Side chain changes in a minibinder against serine acetyltransferase

The starting design was a 69-residue minibinder that laid its first two helices against a largely helical patch of bacterial serine acetyltransferase. Structures and effects on binding were all computed, not measured.

Target sequence: MKRFFSALVRRVLYGAGTEAFWRHRDKALSAKTAFFRKYHRYRYTKISYKNGSSIPDSAKIDGHLTMPHGMSGIFVSKGAVIGKNCTVFQQVTIGSNAIEGSKSYGAPVIGDNVYIGAGAKIIGGVTVGDNVRIGANCVVTESVPADSTVVLQKPRVIVRPGGQSNVFRTFGE

Starting binder: DDEDILLFVDDIKKTKDEDELAFLLQMLQEYVDDDDDEYAKKEFKKLIKYLKKNGKFKNPKVIEIVKKN

Here is the predicted structure of the unmutated complex.
């Protein structure tokens, strides 16, 4: 890999795309006419779609999310509420539960200064308190009190002293 | 808002997907038809002239809008 494809170049490209996303989303929210609102929604939606993501302006986000690895795979429900100074890594879902009668019906309400690790899922009408840290790939379906850290159980490690084969074989070979 | 019109026009000029182009052109056409935005009307006329000179289109809606104006 040549140096001109460094993290700096990738950060500029991601920052330009992410910055444009938030700029258009902000302009959609403050647009004076339906035309300009539709245009800015078109623009930020196109950016998020290219990244396999969705963060609609109907989700109430106080400020901008910090997204250290860009928007890749981030989905936020239309009904979600997210406070200030939140960090969201790639592949995070902040999703609603639309099944009536469900214990956690509704969309998540997330407080201030929340850190959401890569691949985490926050689903349903749950509340995540201020200053919560959610570990990578955690699935949160119950409310989390403020000042907490959510982690997965440690994985089970099974040692194979005789070794094992990891030969990959394409299907039909 | 004049800056946003220029941004919109620039997006149309850069758009290669003709279904997307039809959507954007129709949106701008409706805006200039329904609003008293003289700047937008002026820029729309310039854009149509540019598209007639520089584009070959297959999408029927794009052809209709360009030919109509």
């Amino acid at each position: 890999m040549k140096r001109f494809f460094s993290a700096l170049v990738r950060r500029v490209l991601y920052g330009a795309g992410t910055e444009a996303f938030w700029r258009h989303r902000d302009k959609a929210l403050s647009a004076k006419t339906a035309f300009f609102r539709k245009y800015h929604r078109y623009r930020y939606t196109k950016i998020s779609y290219k990244n396999g993501s969705s963060i609609p302006d109907s989700a109430k986000i106080d400020g901008h999310l910090t997204m250290p690895h860009g928007m890749s795979g981030i989905f936020v429900s239309k009904g979600a509420v997210i406070g200030k100074n939140c960090t969201v890594f790639q592949q995070v879902t902040i999703g609603s539960n639309a099944i009536e009668g469900s214990k956690s019906y509704g969309a998540p309400v997330i407080g201030d200064n929340v850190y959401i690790g890569a691949g985490a899922k926050i689903i349903g009408g749950v509340t995540v308190g201020d200053n919560v840290r959610i570990g990578a790939n955690c699935v949160v379906t119950e409310s989390v009190p403020a000042d907490s850290t959510v982690v997965l159980q440690k994985p089970r490690v099974i040692v194979r002293p005789g070794g094992q084969s990891n030969v990959f074989r394409t299907f039909g070979e | 808002d004049d800056e946003d019109i220029l941004l919109f026009v620039d997006d149309i000029k850069k758009t290669k997907d003709e279904d997307e182009l039809a959507f954007l052109l129709q949106m701008l056409q409706e805006y200039v038809d329904d609003d008293d935005d003289e700047y937008a009307k002026k820029e729309f006329k310039k854009l149509i002239k540019y598209l007639k000179k520089n584009g070959k289109f297959k999408n029927p809606k794009v052809i209709e809008i360009v030919k109509k104006n």

The binder's I5, F8, F23, L24, M27, L28 and Y31 covered an aromatic strip formed by the target's F35, F36, Y39 and Y42. Around it, the binder's D4, D11 and E20 made salt bridges to the target's K27, R43 and K46, respectively. Each trial was built on the baseline, meaning the best design up to that point. Changed residues are always the binder's, and the residues they contact are the target's.

Trial 1 was F8V/L24Y. F8 had rested against target F35 and Y39, and L24 against Y42. The result was a predicted loss. V8 touched F36 and Y39 but no longer F35, while Y24 met Y39 and Y42 and hydrogen bonded to R43. The binder's E20 also lost its hydrogen bond to Y42, so the new contacts may not have repaid those given up.

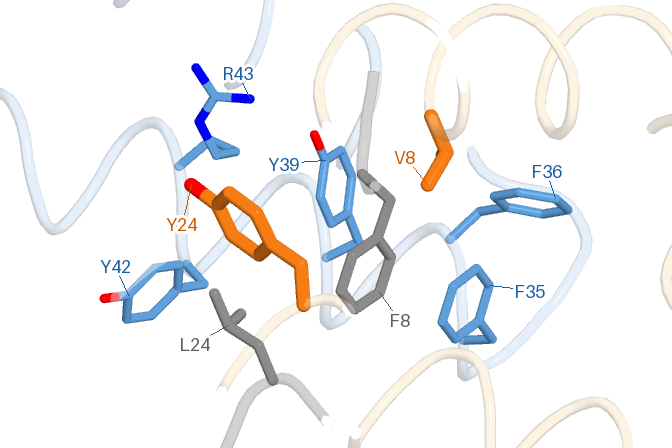
F8V/L24Y near target F35, F36, Y39, Y42 and R43, with old side chains in gray, new ones in orange and target residues in blue. Dashes in these pictures mark polar contacts in a single prediction; the description keeps to bonds found in a majority of the models.

Trial 2 combined D4P/F8M/Y31W. Besides its salt bridge, D4 had touched target F36 and hydrogen bonded to H40, while F8 and Y31 shared F35. A large predicted loss followed, and the binder could not be placed reliably. Proline may have disturbed the first helix, though either of the other changes could have contributed.

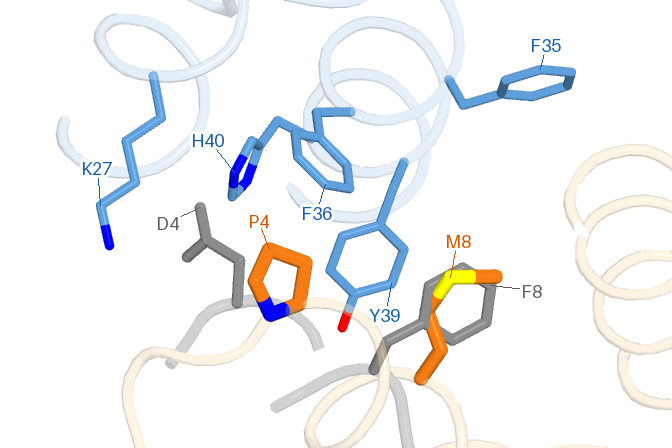
D4P/F8M with target K27, F35, F36, Y39 and H40.

Trial 3, E20I/F23W/L24I, replaced three neighbors of target Y42, including the glutamate that hydrogen bonded to it and paired with K46. The predicted loss was large, with no trustworthy binding geometry. Isoleucine can make neither of those polar interactions, which was one plausible cause.

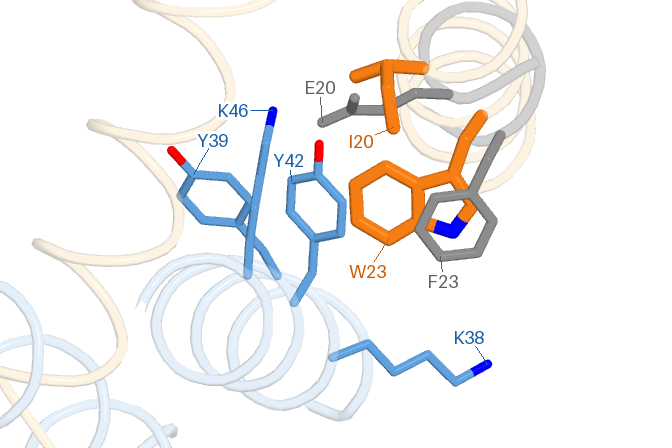
E20I/F23W overlaid on the baseline pose, beside target K38, Y39, Y42 and K46.

In trial 4, L7F/D11R/Y31W, the old L7 had only grazed target H24 and Y39, D11 had bonded to Y39 and R43, and Y31 had leaned on F35. This gave a large predicted loss and an uncertain placement. An arginine facing R43 would probably turn attraction into repulsion.

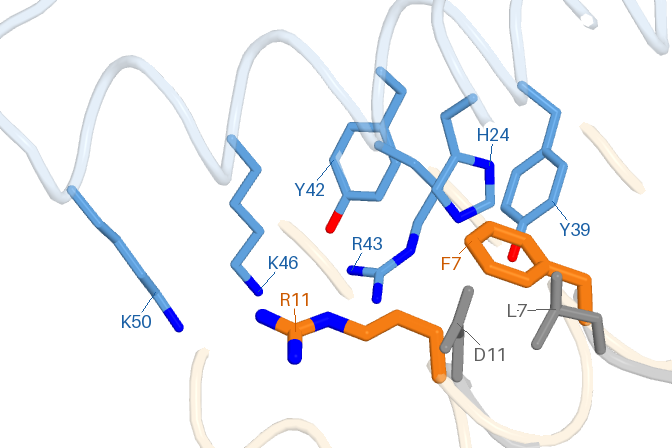
D11R/L7F overlaid on the baseline pose, near target H24, Y39, R43 and K46.

Trial 5 was D4N/L7W/E20Y, which altered the lightly engaged L7 and the acidic partners of target K27 and K46. It came out as a large predicted loss, without a dependable model of the complex. Removing two negative charges opposite a basic surface may have hurt, as may the bulk of the new rings.

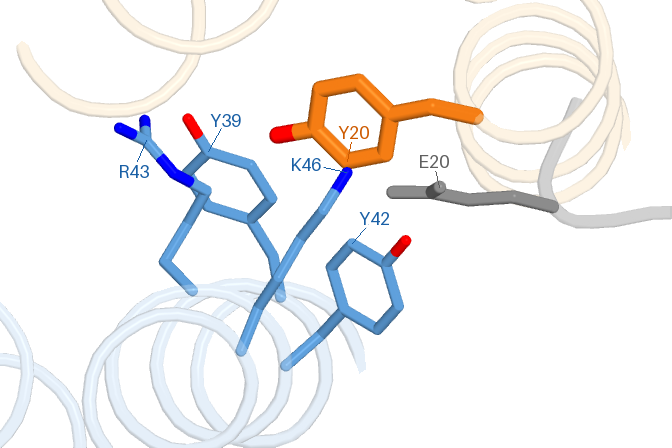
E20Y beside target Y39, Y42, R43 and K46.

Trial 6 tried D1E/E20A. D1 had just brushed target F36, whereas E20 held both Y42 and K46. The pair produced a predicted loss. E1 made only faint contact with K32 and F36, and A20 kept only a trace of contact with Y42. The missing hydrogen bond and salt bridge at position 20 seemed the likelier cause.

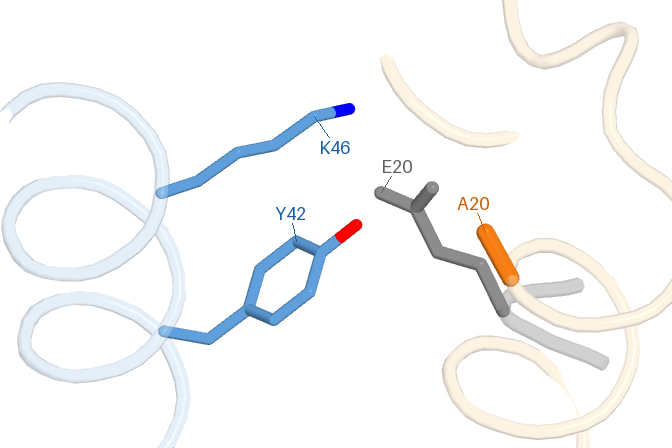
E20A with target Y42 and K46.

Trial 7 was D4S/F8L. D4 had engaged target K27, F36 and H40, and F8 had lain against F35 and Y39. This brought a predicted gain and became the baseline. S4 gave up the salt bridge but kept the F36 contact and the H40 hydrogen bond. L8 retained both aromatic partners and added a backbone hydrogen bond to Y39, and the binder's Y31 now reached F36. The smaller side chains may have let the helix settle better, but neither change was tested alone.

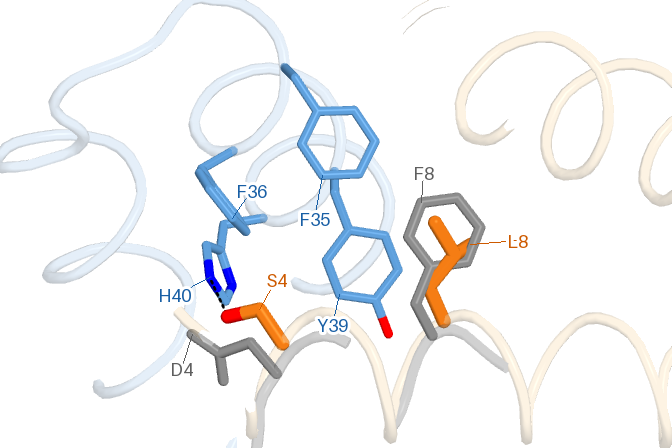
D4S/F8L with target F35, F36, Y39 and H40, the old binder overlaid on the new pose.

Trial 8 made the changes E3D/L7S/M27T. In the new baseline, E3 skimmed target R10, L7 sat against R10, Y14 and Y39, and M27 spanned F35, K38 and Y39. The outcome was a large predicted loss. D3 had no stable partner, S7 kept only Y39, with a backbone hydrogen bond, and T27 kept only F35. The binder's L28 moved against F35, but the shorter side chains probably left too much surface uncovered.

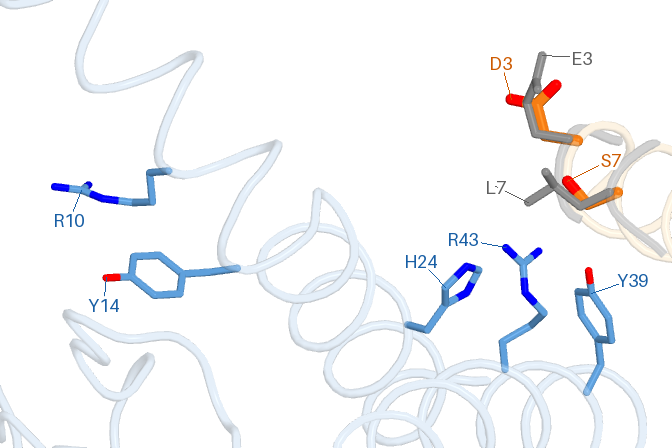
L7S/E3D with target R10, Y14, H24, Y39 and R43.

Trial 9 was L8Q/D11L/M27F. All three original residues had contacted target Y39, with L8 and M27 also on F35 and D11 paired with R43. There was a large predicted loss, and the binder adopted a different pose. Q8 and L11 both met F35 and F36, L11 also touched Y39, and F27 lay against A34, F35 and K38. Losing the polar links at position 11 may have freed the helix to shift.

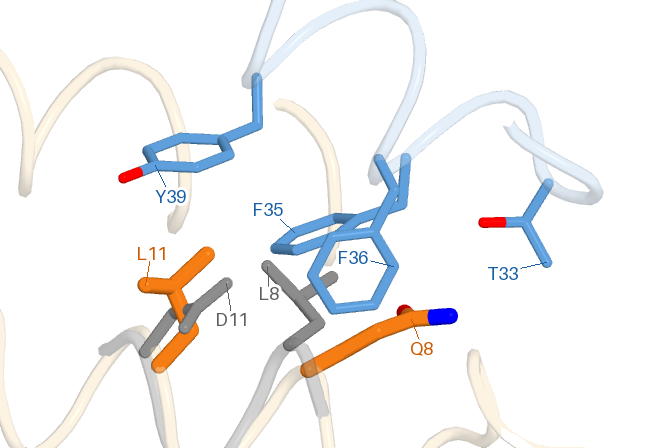
D11L/L8Q with target T33, F35, F36 and Y39, the old binder overlaid on the new pose.

Trial 10 introduced D1A/E20G/L28S. D1 by then formed a salt bridge with target K27, E20 still held Y42 and K46, and L28 lightly touched F35. The design took a large predicted loss and had no well-defined position on the target. Two salt bridges were no longer possible, and glycine may also have loosened the second helix.

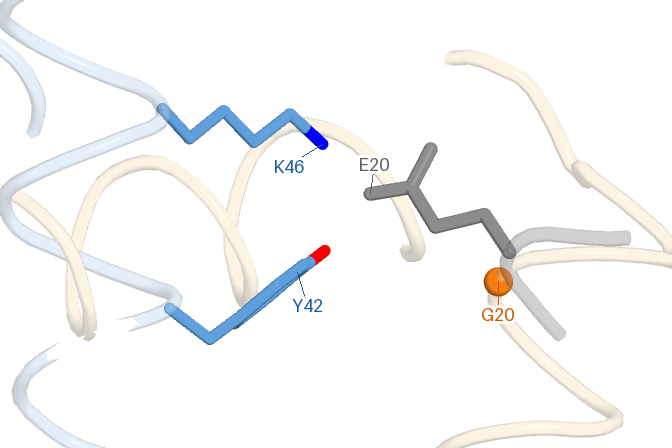
E20G overlaid on the baseline pose, next to target Y42 and K46.

In trial 11, D1N/L7Q/M27E replaced the partner of target K27, the leucine on R10, Y14 and Y39, and the methionine on F35, K38 and Y39. The predicted loss was again large, and the arrangement of the complex was unresolved. Polar side chains were probably poor substitutes for hydrophobic ones against these rings.

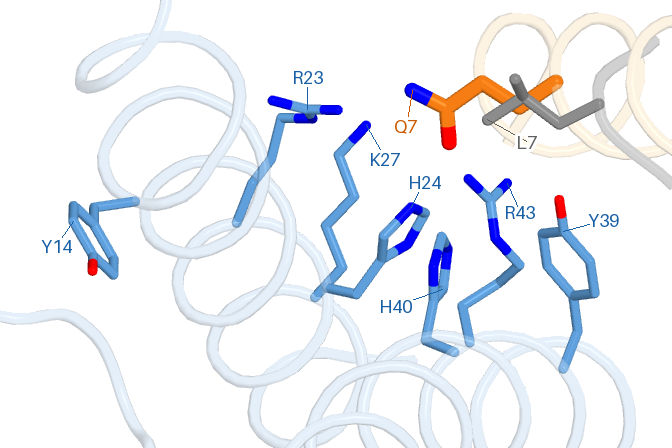
L7Q among target Y14, H24, K27, Y39 and H40.

Trial 12 paired L8A/L24Y, where L8 had covered target F35 and Y39 and L24 had touched Y42. A large predicted loss resulted, with no convincing placement. Alanine may have been too short to fill the space at position 8. However, L24Y had also been part of the loss in trial 1, so it remained a suspect.

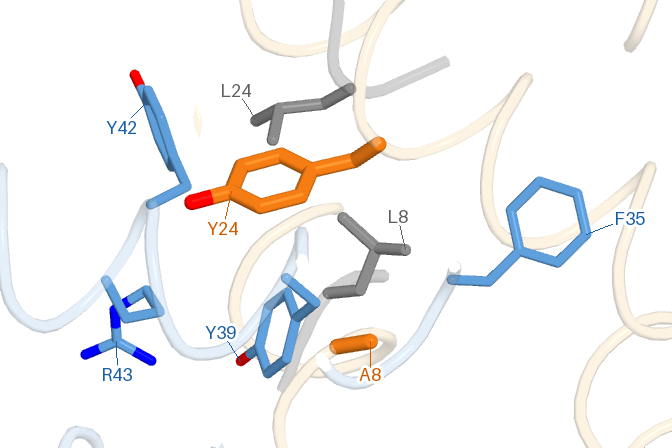
L8A/L24Y with target F35, Y39, Y42 and R43.

Trial 13 was L7F/L8Y/F23R. Both leucines had contacted target Y39, and F23 had lain against K38 and Y42. The changes led to a large predicted loss and left the binding mode unclear. Two adjacent rings may have crowded the first helix's contact face, and the arginine could have been repelled by K38.

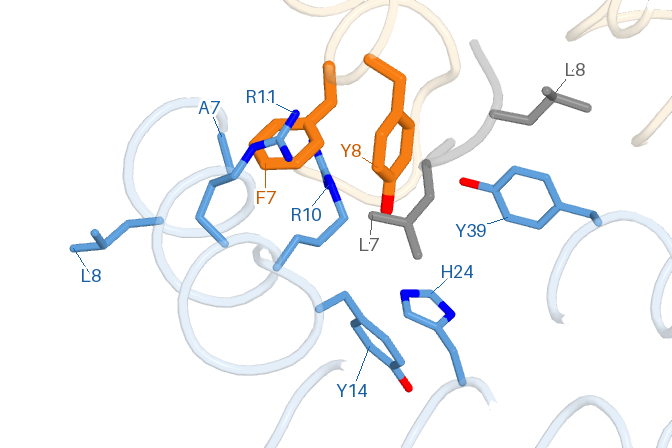
L8Y/L7F overlaid on the baseline pose, near target R10, Y14, H24 and Y39.

Trial 14 combined I5T/K14Q/L24F. I5 had rested on target F35 and F36, K14 had been close to the like charge of R11, and L24 had touched Y42. The result was a predicted gain, and all three changes were carried forward. F24 reached both Y39 and Y42, Q14 only grazed R11, and T5 kept just a light contact with F36. The binder's D2 and E3 also picked up target F4, and E3 hydrogen bonded to Y14. Wider aromatic contact and relief of repulsion were both plausible reasons, though their shares could not be separated.

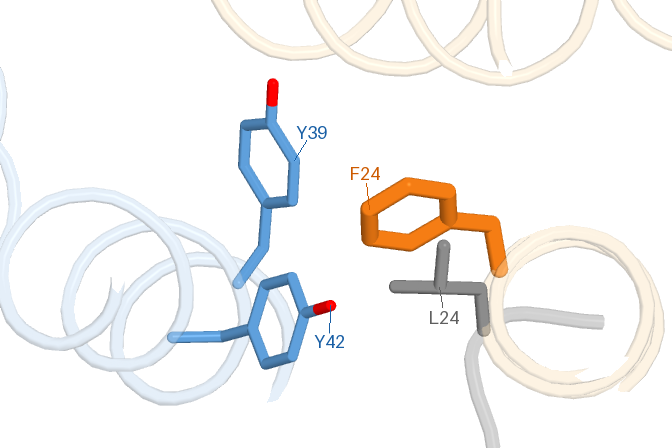
L24F with target Y39 and Y42.

Trial 15 was D11W/E20K. D11 had linked target Y39 and R43, and E20 had linked Y42 and K46. This caused a large predicted loss, with no reliable bound structure. Both salt bridges were ruled out, and the new lysine probably faced repulsion from K46.

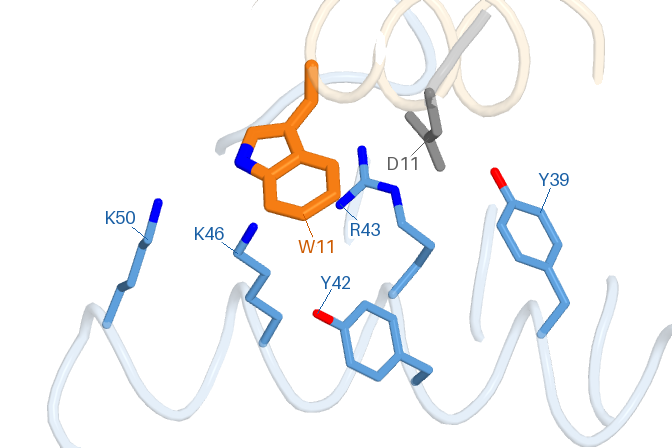
D11W overlaid on the baseline pose, near target Y39, Y42, R43 and K46.

Trial 16 tried D2E/E30S. D2 had paired with target K2 and touched F4, while E30 had no lasting contact. The design showed a predicted loss. Neither new residue held the target steadily, and the binder's E3 and L7 lost contact with F4 and K27, respectively. Glutamate's extra length may have upset the fit there, although an indirect effect of E30S was possible.

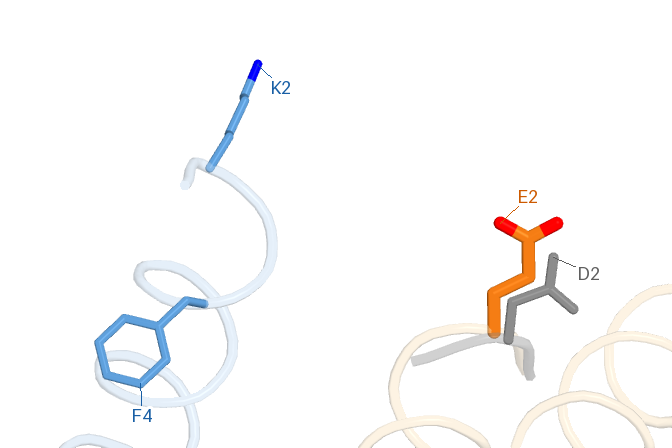
D2E with target K2 and F4.

The best design overall was that of trial 14, carrying D4S/I5T/F8L/K14Q/L24F. It had a confidently modelled interface and a large predicted gain over the start.

Final binder: DDESTLLLVDDIKQTKDEDELAFFLQMLQEYVDDDDDEYAKKEFKKLIKYLKKNGKFKNPKVIEIVKKN

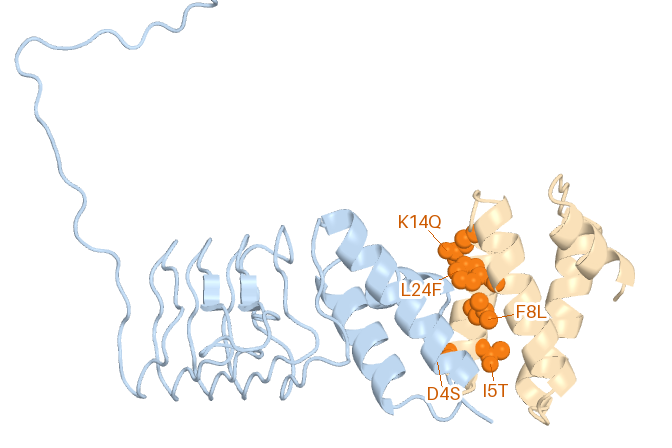
The whole final complex, with the target in pale blue, the binder in pale orange and side chains that differ from the start as orange spheres.

Against this target, the predictions favored hydrophobic cover for the aromatic strip, ringed by acids. On the binder, that meant leucines at 7 and 8 and methionine at 27 around target Y39, phenylalanines at 23 and 24 against Y42, and tyrosine at 31 over F35 and F36. The binder's D11 and E20 each combined a hydrogen bond to a tyrosine with a salt bridge, to target R43 and K46 respectively, and every trial replacing either was a predicted loss. Further acids at binder positions 1, 2, 3 and 10 paired with target K27, K2 and R10, while a small serine at 4 sufficed to hydrogen bond to H40.

The predictions argued against positive charges facing the target's lysines and arginines, against small or polar residues at binder positions 7, 8 and 27, and against bulky rings at 7 and 8. Every trial changed several residues at once, so these preferences are inferences from combinations.